# Mutating a minibinder against a YbaK domain protein

The target was a YbaK/aminoacyl-tRNA synthetase-associated domain-containing protein.

Target sequence: MTVPASIHDRLKSLLDHAGITYRLLRHSAEGRSEAVAAIRGTAVGQGAKALVCRVKLSSTQRAHVLAVFPADRQADLEAIARAAGGKKASLATRDLARELTGCEIGAIPPFVFDDALTLLVDETLGTRYDEIVFNAGRLDASIVMNARDYLALVRPKTASFTRDGGAATDPASPAAAASGHED

Starting binder sequence: QKEYTREELKAMMKQDIYNLKQRMKANPGMTDDEQGEAKTKIFLKYFGLGFSDPDEFLMAVAAIIQ

Predicted starting complex, target first:
Amino acid sequence: MTVPASIHDRLKSLLDHAGITYRLLRHSAEGRSEAVAAIRGTAVGQGAKALVCRVKLSSTQRAHVLAVFPADRQADLEAIARAAGGKKASLATRDLARELTGCEIGAIPPFVFDDALTLLVDETLGTRYDEIVFNAGRLDASIVMNARDYLALVRPKTASFTRDGGAATDPASPAAAASGHED
Amino acid sequence: QKEYTREELKAMMKQDIYNLKQRMKANPGMTDDEQGEAKTKIFLKYFGLGFSDPDEFLMAVAAIIQ
Repeated sequence: MTVPASIHDRLKSLLDHAGITYRLLRHSAEGRSEAVAAIRGTAVGQGAKALVCRVKLSSTQRAHVLAVFPADRQADLEAIARAAGGKKASLATRDLARELTGCEIGAIPPFVFDDALTLLVDETLGTRYDEIVFNAGRLDASIVMNARDYLALVRPKTASFTRDGGAATDPASPAAAASGHED
Repeated sequence: QKEYTREELKAMMKQDIYNLKQRMKANPGMTDDEQGEAKTKIFLKYFGLGFSDPDEFLMAVAAIIQ
């Protein structure tokens, strides 16, 4: 029996195999949206936050969703539930999220590697910045890639499930540097 | 009609998580669904007050309850 490849390694392999250009950033461990954006030198809204949700479909059926959205927006759990065909959504427990993603809290990339997860991407992702950035299966490593390349690769179900977070985050003055591979 | 600072909201949220920890200790038969629902109720309270980062919330839950 061999040790399975880490999510970080599987993700890099996926992007490499697809011929996608990306940058790998190494940094101090951090998963909180504003703090990690400061460490990366990127705008908070470039962050692609990934949240594991458990959706109640019936008394005996659950669905599990990886909800992906810009890190400066608020996820609306009722809207996620509706988009997944259920009535109620809750945050997955730590153990369930780790089981479904292979990742710790804050390290989950916006990709599904388990058939038990359904990918759901907020409509606003990729509409304000040419690049997205996310923790790449580790709290101390991030990947920056073109948002359109991401959407073309994962071809997700999309829905409107976020609201403006009201957070006082400026897009960084050097936003062009943070998104610098577009055009 | 109170407004809270971000620091006040974080402290209130952590207190609610601590109180949930005590409830779980008093009720060791709480199911995973019941625990998840209780945690989600706390998150939604602070979402309504302007707190938005679910990973910050989940990290606080892990630190206090685990």

Every structure and outcome here reflects a computational prediction of the interface, not a laboratory measurement.

1. The predicted affinity conferred by D33E trailed that of the starting binder by a wide margin. In the binder's second helix, D33 had formed salt bridges with target R54 and R62. Glutamate kept the charge and added one methylene group, yet the design could not be placed reliably on the target. The contacts did not explain so large a loss.

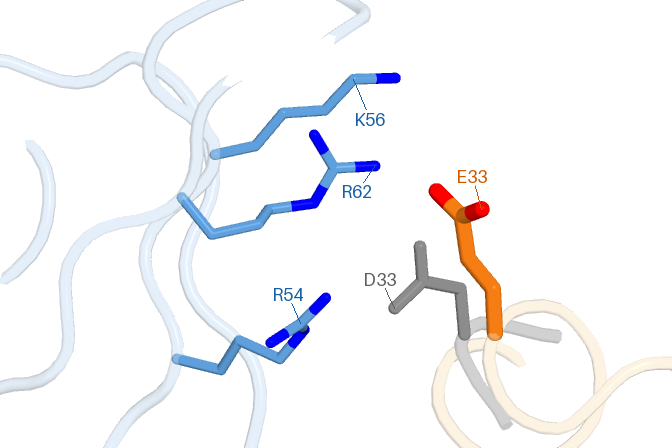
Close-up of D33E, with the old side chain in gray, the new one in orange and target R54, K56 and R62 in blue. These views use one predicted model apiece and draw its polar contacts as dashes; some don't hold up in repeat predictions, and the text doesn't count them.

2. When E37K and D53E were made together, predicted binding was much poorer. Binder E37, in helix 2, had formed a salt bridge with target K88, while loop residue D53 had rested against target S33 and hydrogen-bonded to its backbone. No dependable binding mode emerged. Repulsion between two lysines was a plausible cause, but the longer loop side chain could also have contributed.

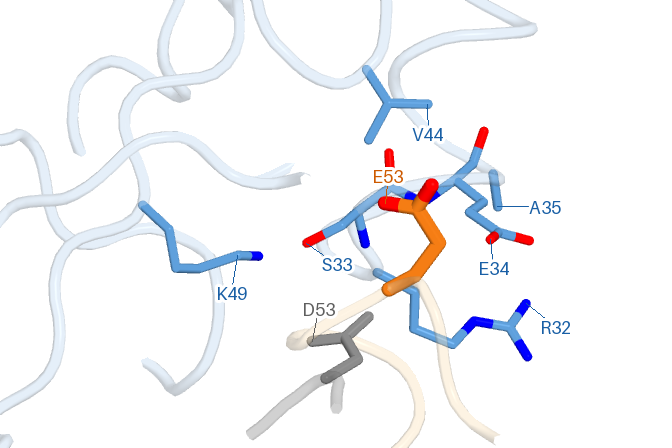
Close-up of D53E with target R32, S33, E34 and K49.

3. The F47I and Q66I variant was modelled as a weaker binder than the running best, still the starting sequence. F47 in binder helix 2 had lain against target Q74, A75 and R163, and the binder's terminal Q66 against target R94. The new arrangement was uncertain. Short, branched isoleucines may have suited these largely polar surroundings poorly, although neither mutation was tested alone.

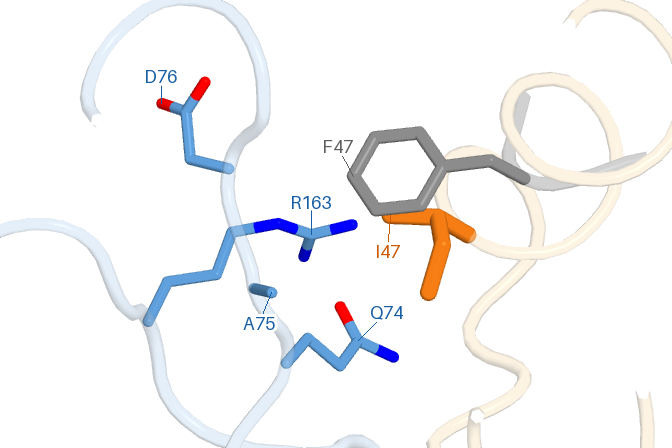
Close-up of F47I with target Q74, A75, D76 and R163.

4. As a result of S52Q and E56Y, computed affinity decreased sharply. Binder loop residue S52 had touched target Q74, and E56 in helix 3 had leaned on target R32. Both replacements were bulkier, and tyrosine also removed a negative charge beside an arginine. Either could have mattered, and there was no trustworthy structure to distinguish them.

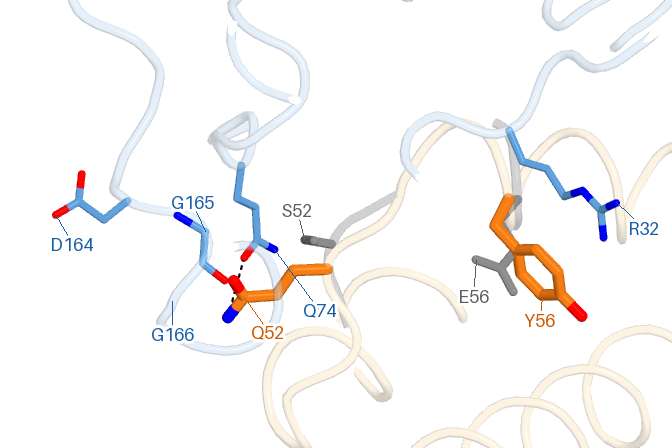
Close-up of S52Q and E56Y with target R32, Q74 and D164 to G166.

5. The F47R mutant was expected to bind the target far more avidly than the running best. Binder F47 had packed against target Q74, A75 and R163. Arginine retained the Q74 contact and made a hydrogen bond to the backbone of A75, which a phenylalanine side chain cannot do. This suggested that the site favored a long side chain ending in a hydrogen-bond donor. F47R was carried forward.

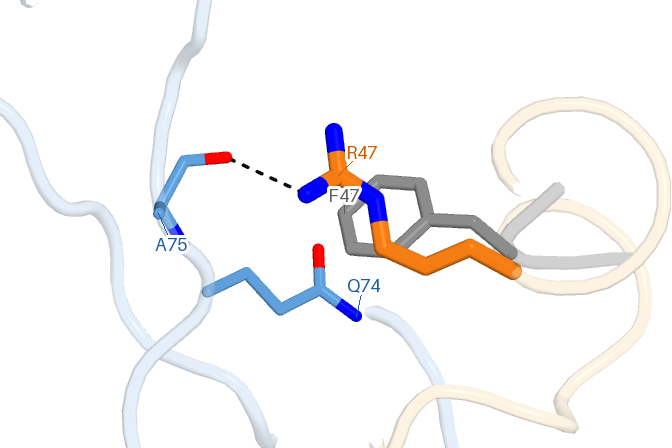
Close-up of F47R with target Q74 and A75.

6. The affinity conferred by E56I and M59K was predicted to fall far below that of the running best. In binder helix 3, E56 had contacted target R32, and M59 had nestled against target G31 and I105. The double mutant had no convincing placement. Losing an acid beside arginine and putting a charge against a nonpolar patch were both possible costs.

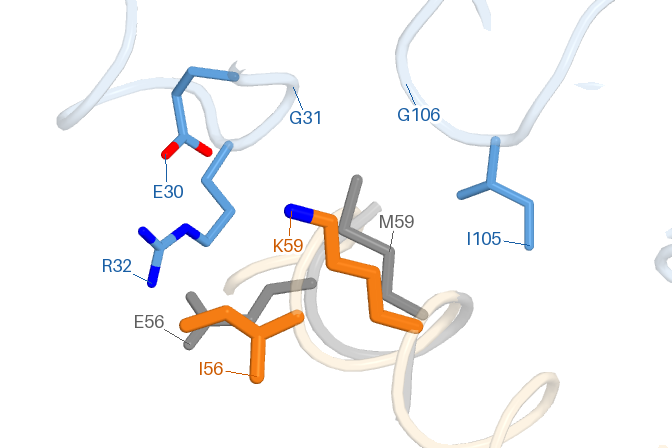
Close-up of E56I and M59K with target G31, R32 and I105.

7. With D55K and E56I in place, binding was expected to be much poorer. Binder D55, in helix 3, had formed a salt bridge with target K49 and packed against I105 and G106, while neighboring E56 met target R32. The new contacts could not be established. Swapping two acids for a lysine and an isoleucine probably mismatched this basic patch, but the charge reversal could not be blamed alone.

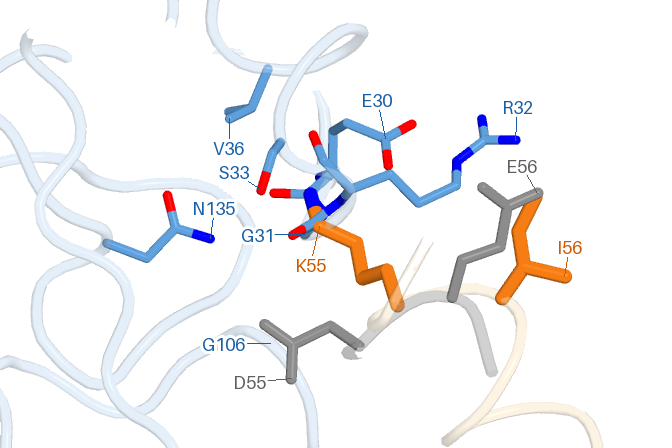
Close-up of D55K and E56I with target G31, R32, S33 and G106.

8. The P54F variant was predicted to be a far weaker binder than the running best. P54, at the start of binder helix 3, had sat against target L51, whereas phenylalanine found no lasting partner and the binder shifted. Binder D32, F43 and F51 gained contacts with target T93, L77 and V44, respectively, but binder E37 and R47 lost their packing against target K88 and Q74. The compact proline apparently fitted where a large aromatic ring did not.

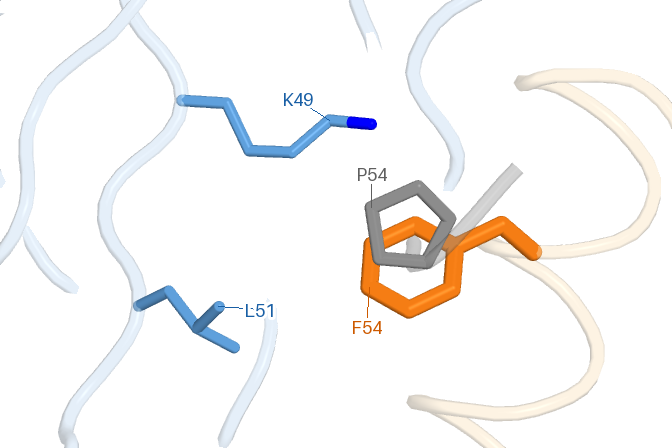
Close-up of P54F with target K49 and L51.

9. As a result of E37D, modelled affinity dropped steeply. In the running best, binder E37 both packed against target K88 and formed a salt bridge with it. Aspartate preserved the bridge but lost the packing, and a separate bridge between binder D53 and target K49 disappeared. Charge alone seemed insufficient here, with glutamate's extra length perhaps helping to seat the helix.

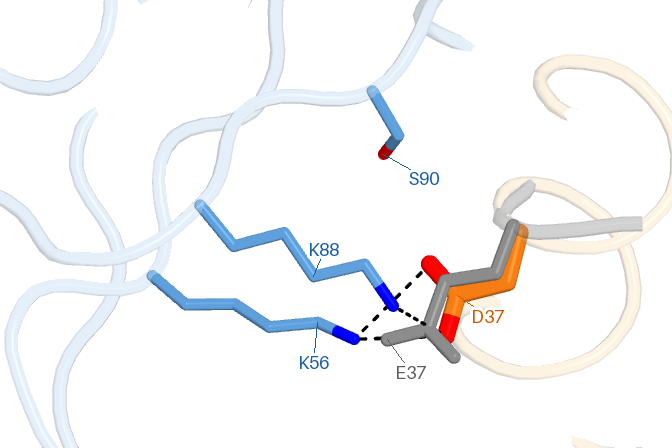
Close-up of E37D with target K56, K88 and S90.

10. The L58V mutant was expected to bind much less avidly than the running best. From binder helix 3, L58 had reached two hydrophobic target residues, L91 and I105. Valine is also nonpolar, but it is shorter and branches closer to the backbone. It may have been unable to span the pair, although the modelled complex was too uncertain to show this.

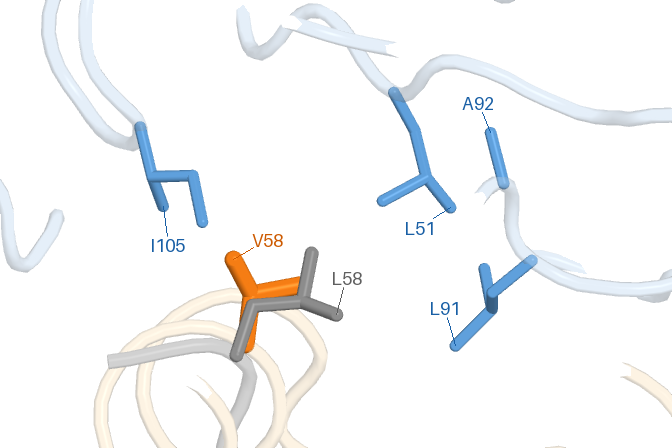
Close-up of L58V with target L51, L91, A92 and I105.

11. The computed affinity conferred by G50K and D53L lagged far behind that of the running best. Of these two binder loop residues, G50 had made no consistent target contact, while D53 had engaged the backbone of target S33 and the charge of target K49. No reliable complex resulted. Leucine could supply neither polar interaction, and replacing the flexible glycine might also have strained the loop.

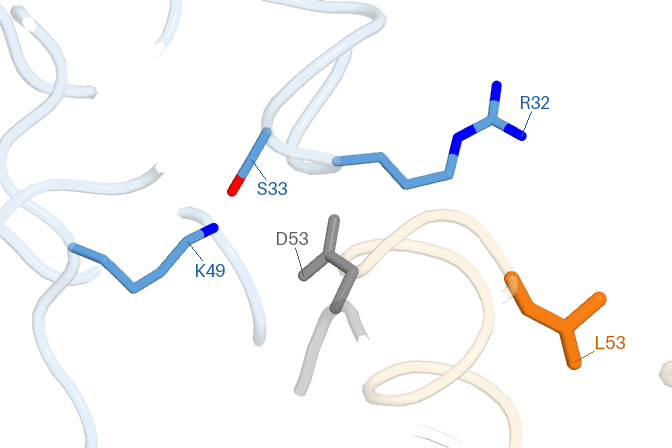
Close-up of D53L with target R32, S33 and K49.

12. When F43I was made, predicted binding became much poorer. F43 in binder helix 2 had pressed against target L91, which binder F57 and L58 also touched. With isoleucine, the binder's position was unresolved. The broad ring probably filled this hydrophobic cluster in a way that a smaller, branched side chain could not.

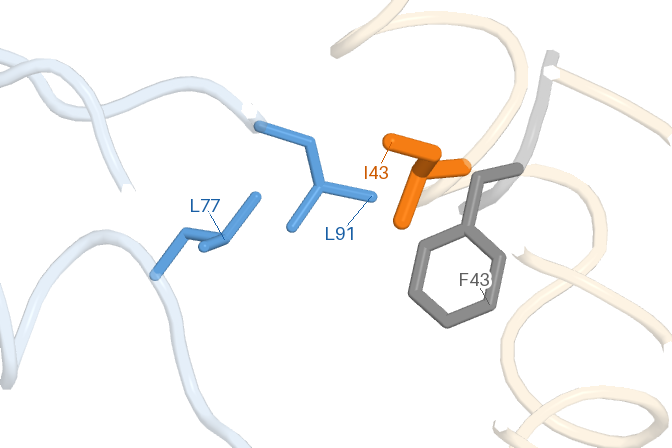
Close-up of F43I with target L77 and L91.

13. The K10L and D33E variant was modelled as a stronger binder than the running best. K10 in binder helix 1 had placed a positive charge near target R32, and leucine removed it without making a regular contact of its own. Binder E33 packed against target R54 and R62 but kept only the R62 salt bridge. Binder D32 took over the R54 bridge and gained packing and a hydrogen bond with target T93, while binder L58 lost contact with target L91. D33E alone had fared badly in design 1, so relief of repulsion was a tempting explanation. However, F47R was now present and K10L was never tested alone. Both mutations were carried forward.

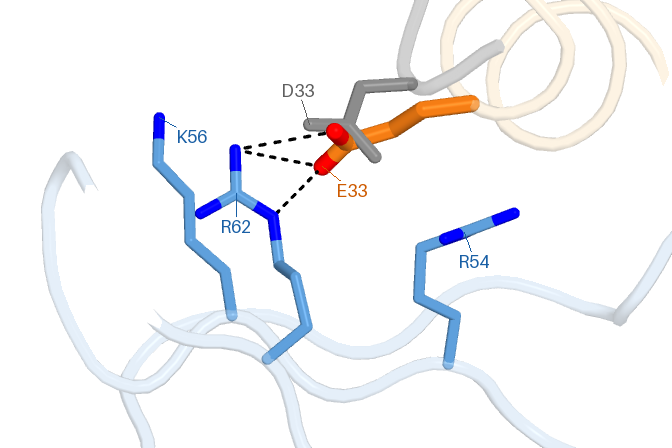
Close-up of D33E with target R54, K56 and R62.

14. As a result of E33N, predicted affinity decreased greatly. Binder E33 had lain along target R54 and R62 and paired with the latter's charge, whereas the shorter, neutral asparagine only grazed them. Binder D32 also lost its packing against target T93, and binder D53 its hydrogen bond to target S33. The two arginines appeared to favor an acidic partner.

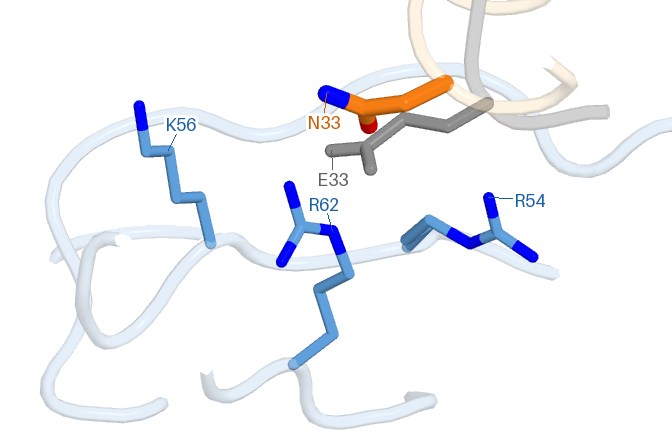
Close-up of E33N with target R54, K56 and R62.

15. The K39M mutant was expected to bind more avidly than the running best. K39 in binder helix 2 had scarcely reached target T93, but methionine packed against it, and binder Q66 regained contact with target R94. A flexible, uncharged side chain probably settled against the threonine more readily than lysine, whose tip prefers water. K39M was carried forward.

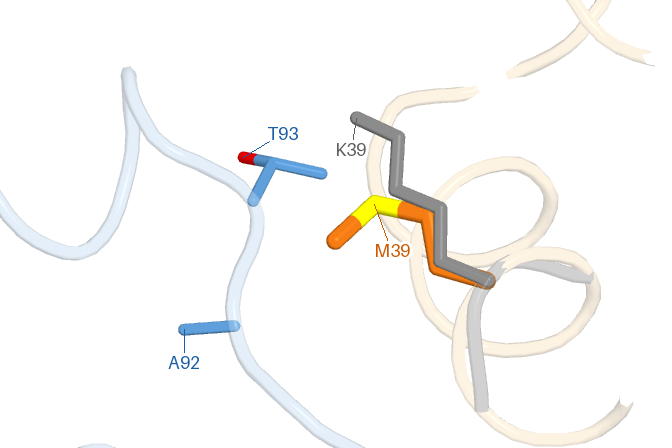
Close-up of K39M with target A92 and T93.

16. The predicted affinity conferred by S52N roughly equalled that of the running best. Like serine, asparagine at this binder loop position touched target Q74, and it added a hydrogen bond to that residue. The bond brought no clear benefit, perhaps because it merely replaced bonds to water. The running best kept S52.

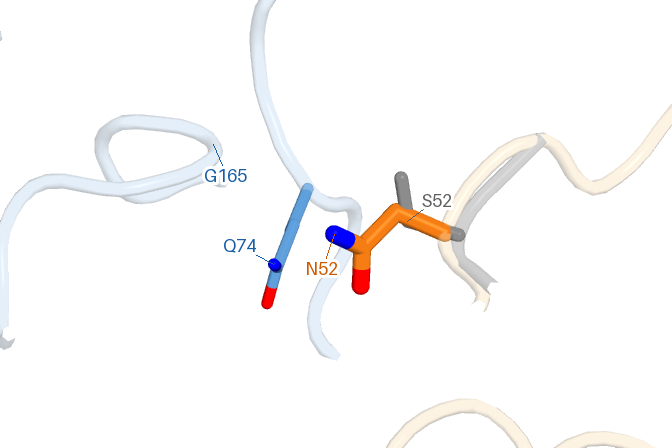
Close-up of S52N with target Q74 and G165.

17. With R47K made, binding was expected to be comparable. Lysine reproduced binder R47's packing against target Q74 and its hydrogen bond to the A75 backbone. It also avoided arginine's close approach to the like charge of target R163, without an evident gain. Either long donor seemed adequate, and R47 was retained.

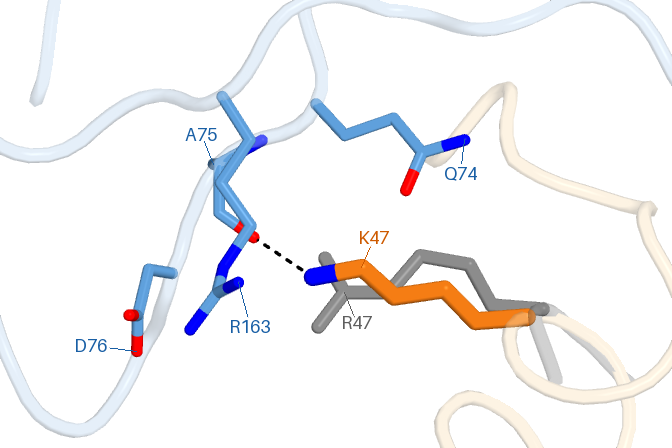
Close-up of R47K with target Q74, A75, D76 and R163.

The best overall was design 15, which combined K10L, D33E, K39M and F47R. Its interface was modelled with confidence, and it was predicted to bind far better than the starting binder.

Final binder sequence: QKEYTREELLAMMKQDIYNLKQRMKANPGMTDEEQGEAMTKIFLKYRGLGFSDPDEFLMAVAAIIQ

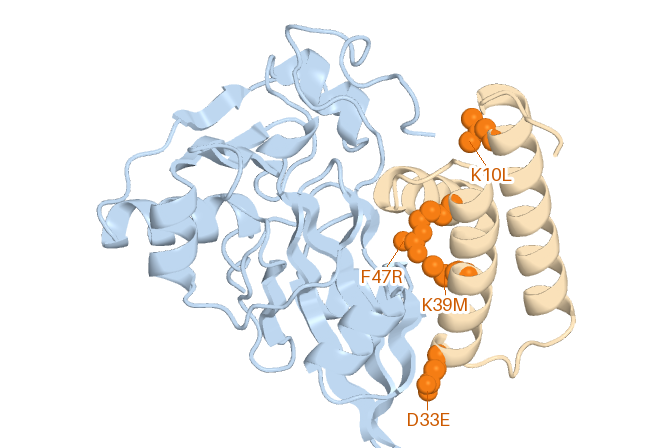
The whole final complex, with the target in pale blue, the binder in pale orange and the side chains that differ from the start as orange spheres.

For this target, the predictions favored a nonpolar cluster supported by acidic side chains. Binder F43, F57, L58 and M59 together covered target L91 and I105, with compact P54 against target L51 and M39 against target T93. Shape appeared to matter as much as hydrophobicity, since F43I, L58V and P54F each carried a large predicted penalty.

Opposite the target's basic residues, the preferred binder offered D32 and E33 to target R54 and R62, D53 and D55 to target K49, and E56 to target R32. Glutamate was also favored over aspartate at binder position 37, although its contact with target K88 was absent from the final model. At binder position 47, the predictions favored arginine or lysine, long enough to donate a hydrogen bond to the backbone of target A75. Binder T40 and D53 also bonded to the target backbone, at L91 and S33, though T40 was never varied.

The predictions argued against shrinking the hydrophobic contacts, putting a bulky ring at binder position 54, and removing or reversing interface acids, although much of the evidence on charge came from paired mutations. Even a conservative change needed judging in context: glutamate at binder position 33 was disfavored alone in the starting sequence, yet belonged to the best design.